Scientist: What kind of surface does the binder cover on this target, a CopG-family ribbon-helix-helix protein from Eubacteriales?

Colleague: A mostly helical one, with aromatic and aliphatic side chains among charged ones. Every structure and binding outcome here is computed, not measured.

Scientist: The target is MGRRGRKKQFWLTEQQADDLAEKAKRACMTETDLIRLLLRGYVPPERPGPEFFKDMNRISEFAERLQTLSAVTSGVEAQELLSSEAEAWRGFRLEMERKYLMPERRKSEWQ

The starting minibinder is DDEIDEQIVALLQESYDFQRELADDPDAVLGSGGLSPEPRESNASVIRSFLAATEPYPTEEAIRRRLRRARRAARR

The predicted pose of the binder on its target:
């Protein structure tokens, strides 16, 4: 007894339908098999929601508060302690932005 | 000055408390994760990389000790 998948139906433009058929023919597979292959190979980036931007802003506020306090704190080593923490937060925000706000740069890898 | 030092301690404590929130439940704090069945990078992976580059969650006492050492060095 085999398992049955779910049937999905979509409307495509004539050009899109021709493109799908042509690519499936070149790959020697059915259009359904090509769609299944594409779904395994392509992972669309999830668009960040409002909570992501709220957390990024909170991170920036930590970095700014640490830097402001460093500017009014006496002593190079205390200033370096605070600036080091501010730089760590800025690095983290840049890493999160790289991973979640620049998905377009990976489209060519998929094609 | 004692007022400035208390502000430094409070801010560093708040910063480390937020790091603990991220480590305990990164998806709840940062919002929805990716839809990928095979994620190359997830919220948890990014957070673990960030936390591996910083010290473990220091206690308030440890923060005050670091600040006292920095103040003594500045007075020399």
């Amino acid at each position: 007894m085999g398992r049955r998948g779910r049937k999905k139906q979509f409307w495509l433009t004539e050009q899109q339908a021709d493109d799908l058929a042509e690519k499936a023919k070149r790959a020697c597979m059915t259009e359904t098999d090509l769609i299944r292959l594409l779904l395994r190979g392509y992972v669309p980036p999830e668009r960040p929601g409002p909570e992501f931007f709220k957390d990024m802003n909170r991170i920036s506020e930590f970095a700014e508060r640490l830097q402001t306090l460093s500017a009014v704190t006496s002593g190079v080593e205390a200033q370096e302690l605070l600036s080091s923490e501010a730089e760590a937060w800025r690095g983290f925000r840049l890493e999160m932005e790289r991973k979640y706000l620049m998905p377009e740069r990976r489209k060519s890898e998929w094609q | 000055d004692d007022e400035i030092d208390e502000q430094i301690v409070a801010l560093l404590q708040e910063s480390y408390d937020f790091q603990r929130e991220l480590a305990d439940d990164p998806d709840a704090v940062l919002g929805s994760g990716g839809l990928s069945p095979e994620p190359r990078e997830s919220n948890a992976s990014v957070i673990r990389s960030f936390l591996a580059a910083t010290e473990p969650y220091p206690t308030e006492e440890a923060i005050r000790r670091r600040l006292r050492r920095a103040r003594r060095a500045a007075r020399r």

Each mutant builds on the best design so far, the parent. What does binder Ile8 to Tyr do?

Colleague: Predicted binding is reduced. Neither version settles into a reliable pose, so contacts can't explain it.

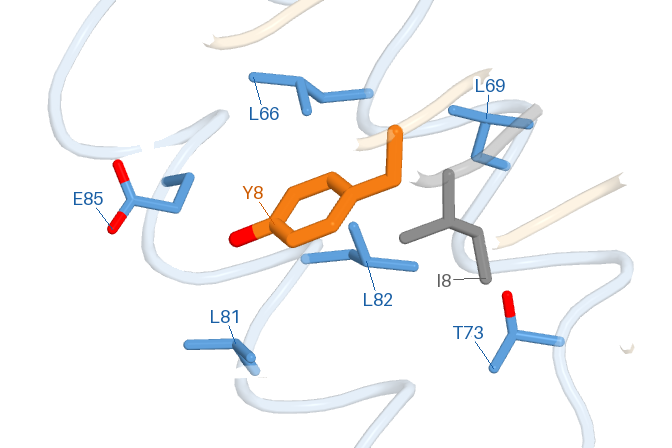
Ile8 to Tyr near target Leu69, Thr73 and Leu82, with the old side chain gray, the new one orange and target residues blue. Here and below, any dashes link polar atoms that lie close in one sampled model; only those that persist from model to model count as bonds in the text.

Scientist: And Val29 to Met?

Colleague: The modelled interface improves, making this the parent. A credible pose appears, with Met29, in binder helix 2, against target Asp55, Met56, Phe92 and Met96. Its longer, flexible side chain probably reaches a largely nonpolar patch that valine can't.

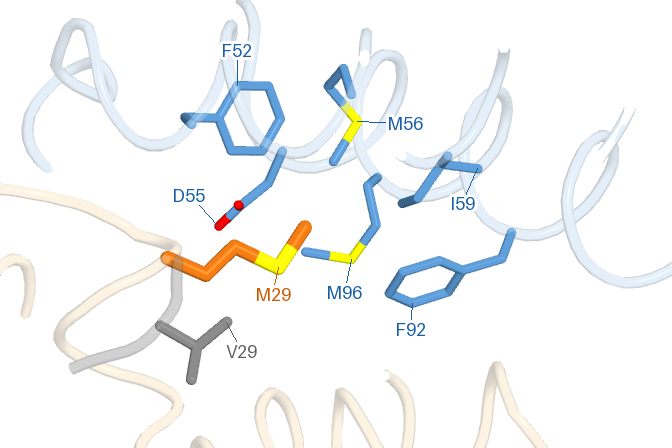
Val29 to Met beside target Asp55, Met56, Phe92 and Met96.

Scientist: Asn43 to Ala, in helix 3?

Colleague: Predicted affinity is higher, and the mutation stays. Asparagine has no consistent partner, whereas alanine nestles against target Met96 and Tyr100, which seem to suit a small nonpolar group. In helix 1, Ile8, Leu11 and Ser15 gain contacts, though Phe18 loses target Phe62.

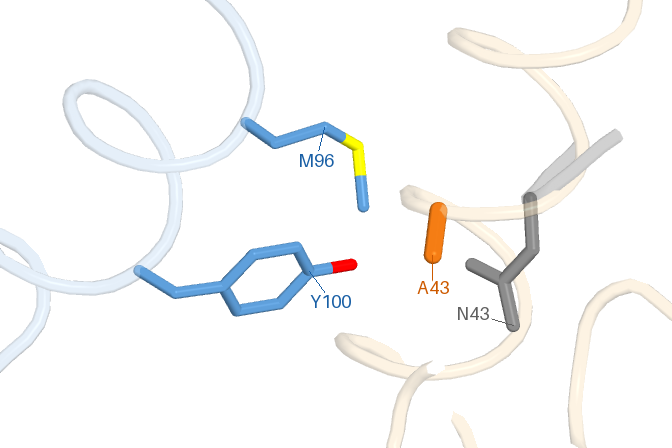
Asn43 to Ala by target Met96 and Tyr100, with the old binder laid onto the new pose.

Scientist: What about Ala43 to Gly?

Colleague: That is expected to hurt. Without the methyl group, the position only grazes target Met96 and Tyr100. Glycine may also loosen the helix.

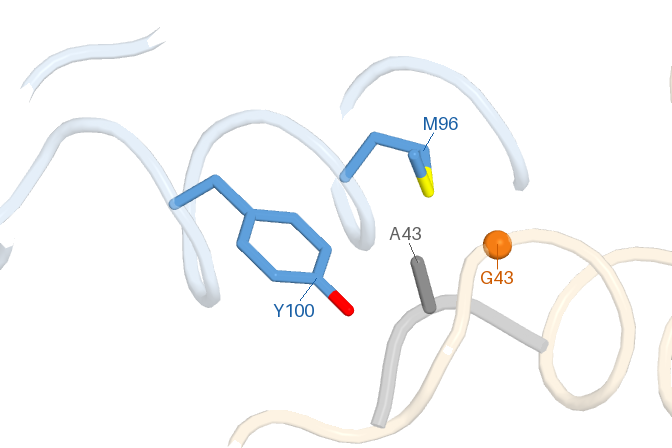
Ala43 to Gly by target Met96 and Tyr100.

Scientist: Met29 to Asn?

Colleague: The modelled interface deteriorates. Asparagine just brushes target Asp55 and gives up Met56, Phe92 and Met96. Binder Leu30 gains a backbone hydrogen bond to that aspartate, apparently too little to replace the nonpolar contact.

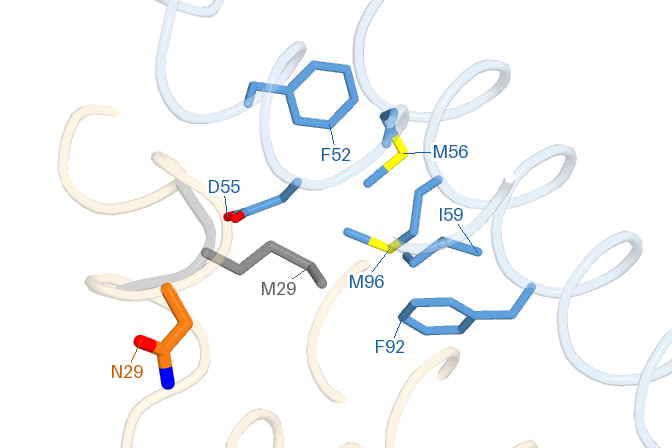
Met29 to Asn beside target Asp55, Met56, Phe92 and Met96.

Scientist: Next door, Ala28 to Tyr?

Colleague: Predicted affinity is lower. Alanine skims target Glu51 and Asp55, while tyrosine leans on Asp55 and hydrogen-bonds to it. But the pose shifts, and helix 1 trades contacts, losing those to target Thr73 and Leu81. The rearrangement may cost more than the bond earns.

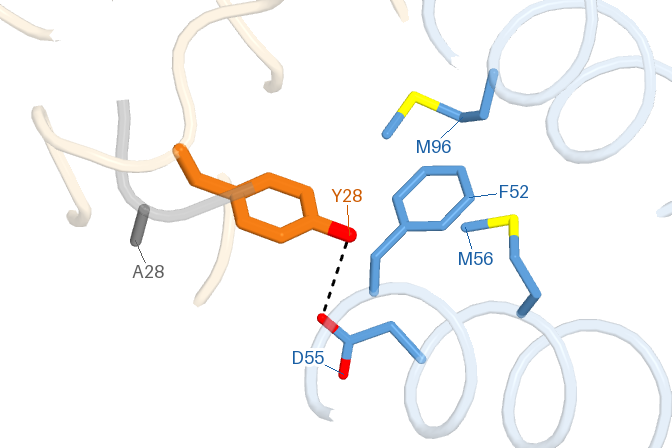
Ala28 to Tyr near target Phe52 and Asp55, with the old binder laid onto the new pose.

Scientist: How does Gln19 to Gly fare?

Colleague: Predicted binding is reduced. From helix 1, glutamine hydrogen-bonds to target Glu85 and lies against Trp89. Glycine loses the bond and most of that packing, which likely explains the drop. Binder Ser15 lets go of the glutamate too.

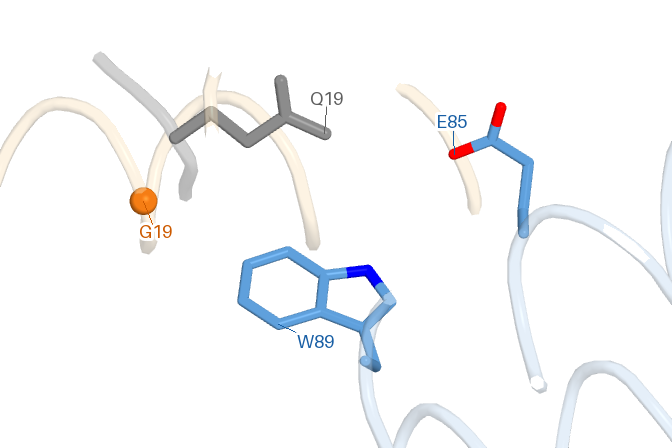
Gln19 to Gly facing target Glu85 and Trp89.

Scientist: Leu11 to Trp?

Colleague: Predicted affinity is far lower. Leucine fits among target Phe62, Arg65, Leu66 and Leu69, but with tryptophan no dependable pose remains. The double ring is presumably too bulky there.

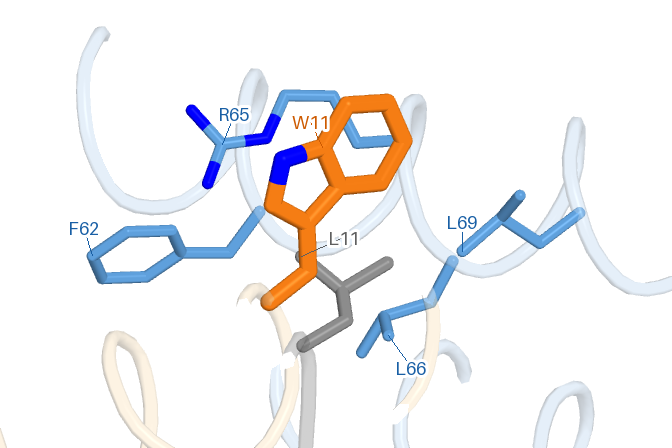
Leu11 to Trp among target Phe62, Arg65, Leu66 and Leu69.

Scientist: Phe50 to Met, in helix 3?

Colleague: It is expected to hurt. The ring spans target Ala88, Trp89 and Phe92, and methionine keeps only Phe92. A broad, flat side chain seems to cover this aromatic patch better.

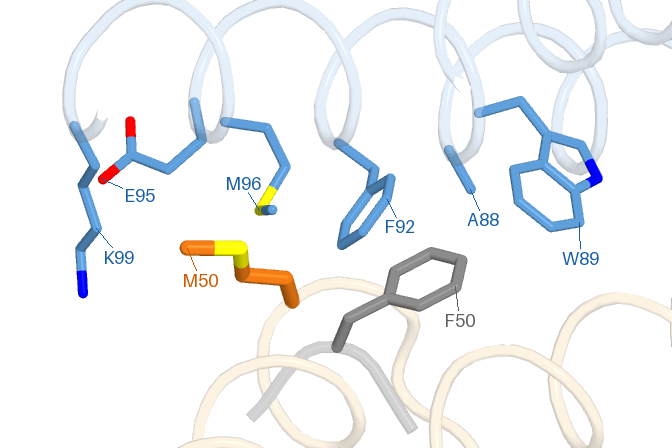
Phe50 to Met by target Ala88, Trp89 and Phe92.

Scientist: Met29 to Arg?

Colleague: The modelled interface deteriorates sharply. Arginine forms a salt bridge with target Asp55 but abandons Met56, Phe92 and Met96. Length alone appears insufficient, and the side chain probably has to be nonpolar too.

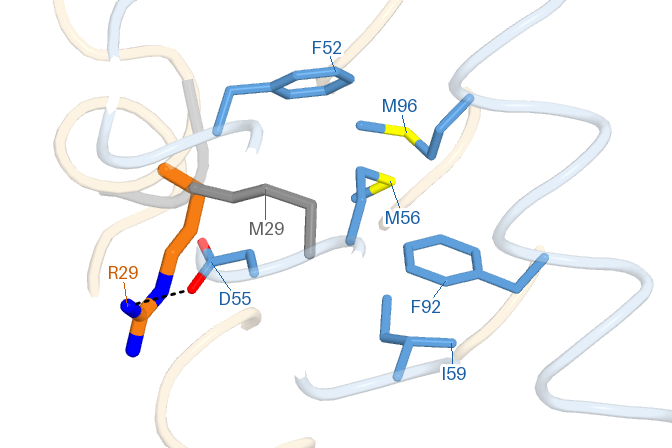
Met29 to Arg beside target Asp55, Met56, Phe92 and Met96.

Scientist: Leu51 to Ala?

Colleague: Predicted binding is improved, so this becomes the parent. Neither side chain, in helix 3, engages the target consistently, and binder Ile8 even loses target Thr73. The contacts don't account for the gain.

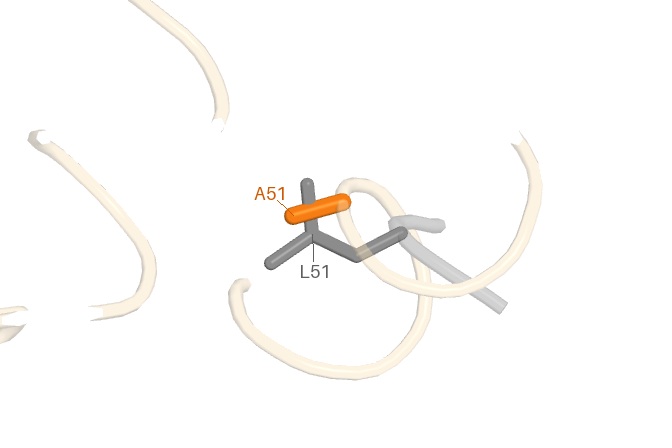
Leu51 to Ala, with no target residue close enough to draw.

Scientist: Pro39 to Val?

Colleague: Predicted affinity is lower. Proline lightly touches target Glu46 and Tyr100. Valine sits more firmly against the tyrosine, but binder Ile4 loses target Thr73. Perhaps proline's rigidity helps set the start of helix 3.

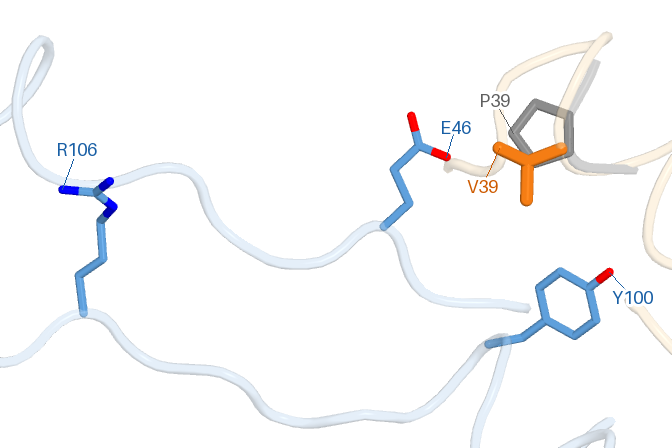
Pro39 to Val near target Glu46 and Tyr100.

Scientist: Leu12 to Met together with Ser36 to Asp?

Colleague: Predicted binding is essentially unchanged, so the parent stands. In helix 1, methionine keeps target Glu85 but drops Leu81 and Leu82. In the loop, aspartate gives up serine's hydrogen bonds to target Glu46, while binder Leu35 picks up target Val43. The two effects can't be separated.

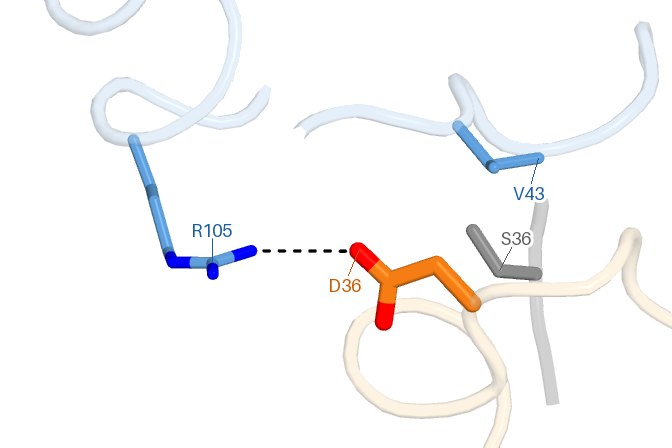
Ser36 to Asp near target Val43 and Arg105, with the old binder laid onto the new pose.

Scientist: Leu30 to Asn, in helix 2?

Colleague: That is expected to hurt badly. Leucine only grazes target Pro48, Gly49, Phe52 and Met96, and asparagine holds no lasting contact. Binder Met29 also loses its backbone hydrogen bond to target Phe52, and binder Ile47 loses Met96. Leucine may therefore brace its neighbours.

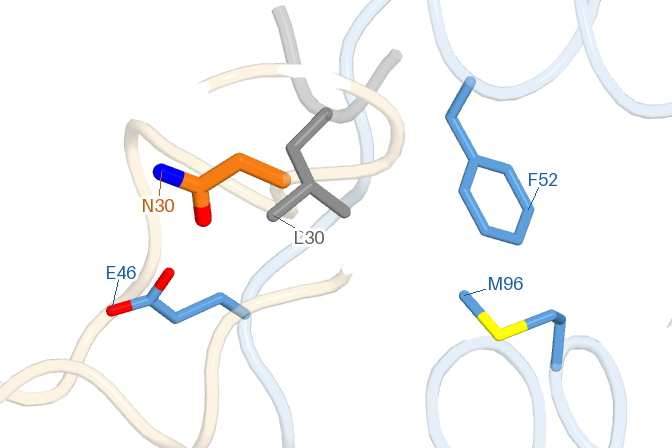
Leu30 to Asn near target Phe52 and Met96.

Scientist: Ile47 to Tyr?

Colleague: The modelled interface deteriorates. Both side chains rest on target Phe92 and Met96, but helix 4 loses contact with target Ala78 and Leu81. The larger ring may tilt the binder, despite a new backbone hydrogen bond from binder Pro39 to target Tyr100.

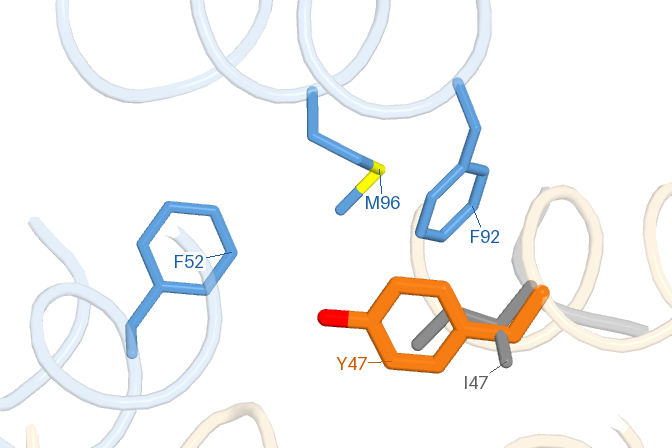
Ile47 to Tyr against target Phe92 and Met96.

Scientist: Leu12 to Tyr?

Colleague: Predicted affinity is about level, and leucine stays. Tyrosine retains target Leu82 and Glu85 while losing Leu81, suggesting some tolerance among uncharged side chains here.

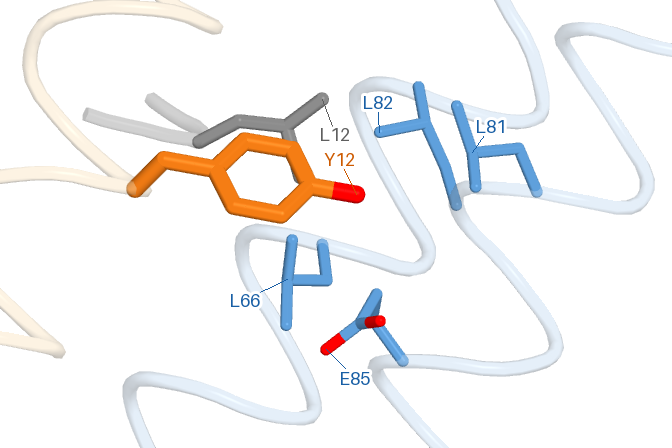
Leu12 to Tyr by target Leu81, Leu82 and Glu85.

Scientist: Ser15 to Thr with Pro58 to Ser?

Colleague: Predicted affinity is higher, and both carry forward. Serine 15 hydrogen-bonds to target Glu85 and Trp89, whereas threonine packs against Phe62 and Trp89, plausibly through its extra methyl. The glutamate now takes a hydrogen bond from binder Tyr16 and a salt bridge from binder Arg66. Loop position 58 has no regular contact either way, but neither mutation can be credited alone.

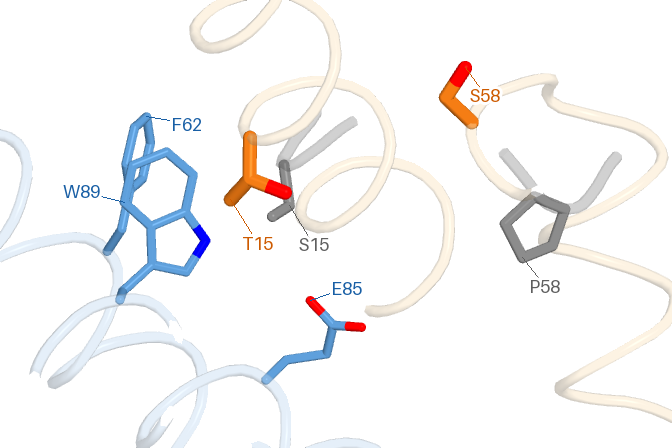
Ser15 to Thr and Pro58 to Ser, with target Phe62, Glu85 and Trp89.

Scientist: Leu12 to Lys with Ala43 to Val?

Colleague: Predicted binding is reduced. Lysine turns leucine's contact with target Glu85 into a salt bridge, and valine adds target Lys99 to Met96 and Tyr100. Valine might crowd its site, or lysine might be costly to shield from water. The pair leaves that open.

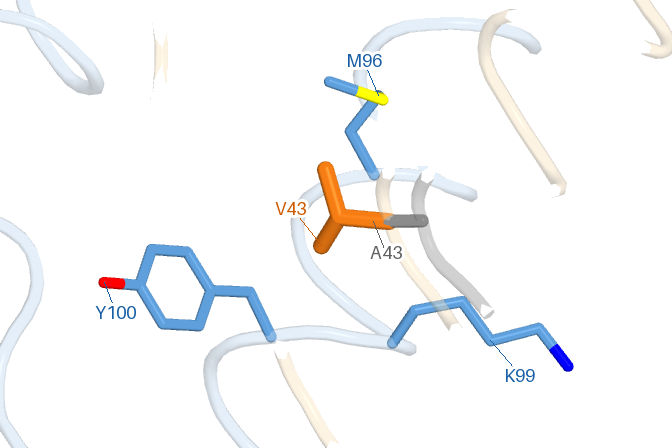
Ala43 to Val by target Met96, Lys99 and Tyr100.

Scientist: Which design is best overall?

Colleague: The one carrying Val29 to Met, Asn43 to Ala, Leu51 to Ala, Ser15 to Thr and Pro58 to Ser. Its predicted binding is far better than the start's, with a confidently modelled interface.

Its sequence is DDEIDEQIVALLQETYDFQRELADDPDAMLGSGGLSPEPRESAASVIRSFAAATEPYSTEEAIRRRLRRARRAARR

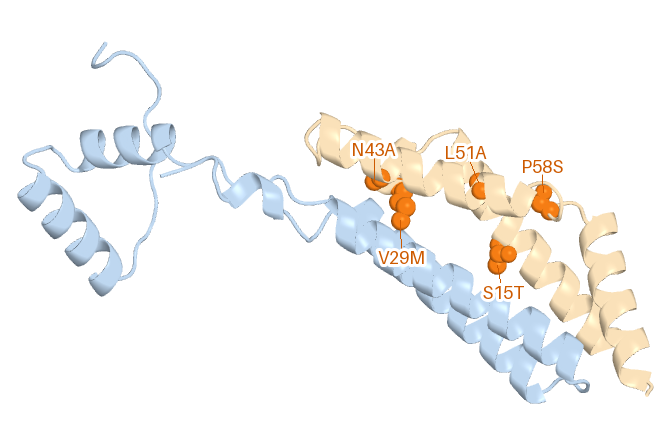
The final complex, with the target pale blue, the binder pale orange and side chains that differ from the start as orange spheres.

Scientist: So what does this target want from a binder?

Colleague: The predictions favor well-fitted nonpolar contact. Binder position 29 needs a long, nonpolar side chain like methionine for target Phe52, Met56 and Met96, with leucine beside it at 30. Helix 3 does best with alanine at 43 against target Met96 and Tyr100, isoleucine at 47, and phenylalanine at 50 over target Trp89 and Phe92. Helix 1 wants leucine at 11 by target Leu66 and Leu69, glutamine at 19 against target Trp89, and possibly threonine at 15. Binder Tyr16 and Arg66 supply polar partners for target Glu85.

The predictions disfavor large rings at binder positions 11, 28 and 47, glycine at 19 and 43, and polar replacements at 29 and 30, even when a hydrogen bond or salt bridge comes with the change.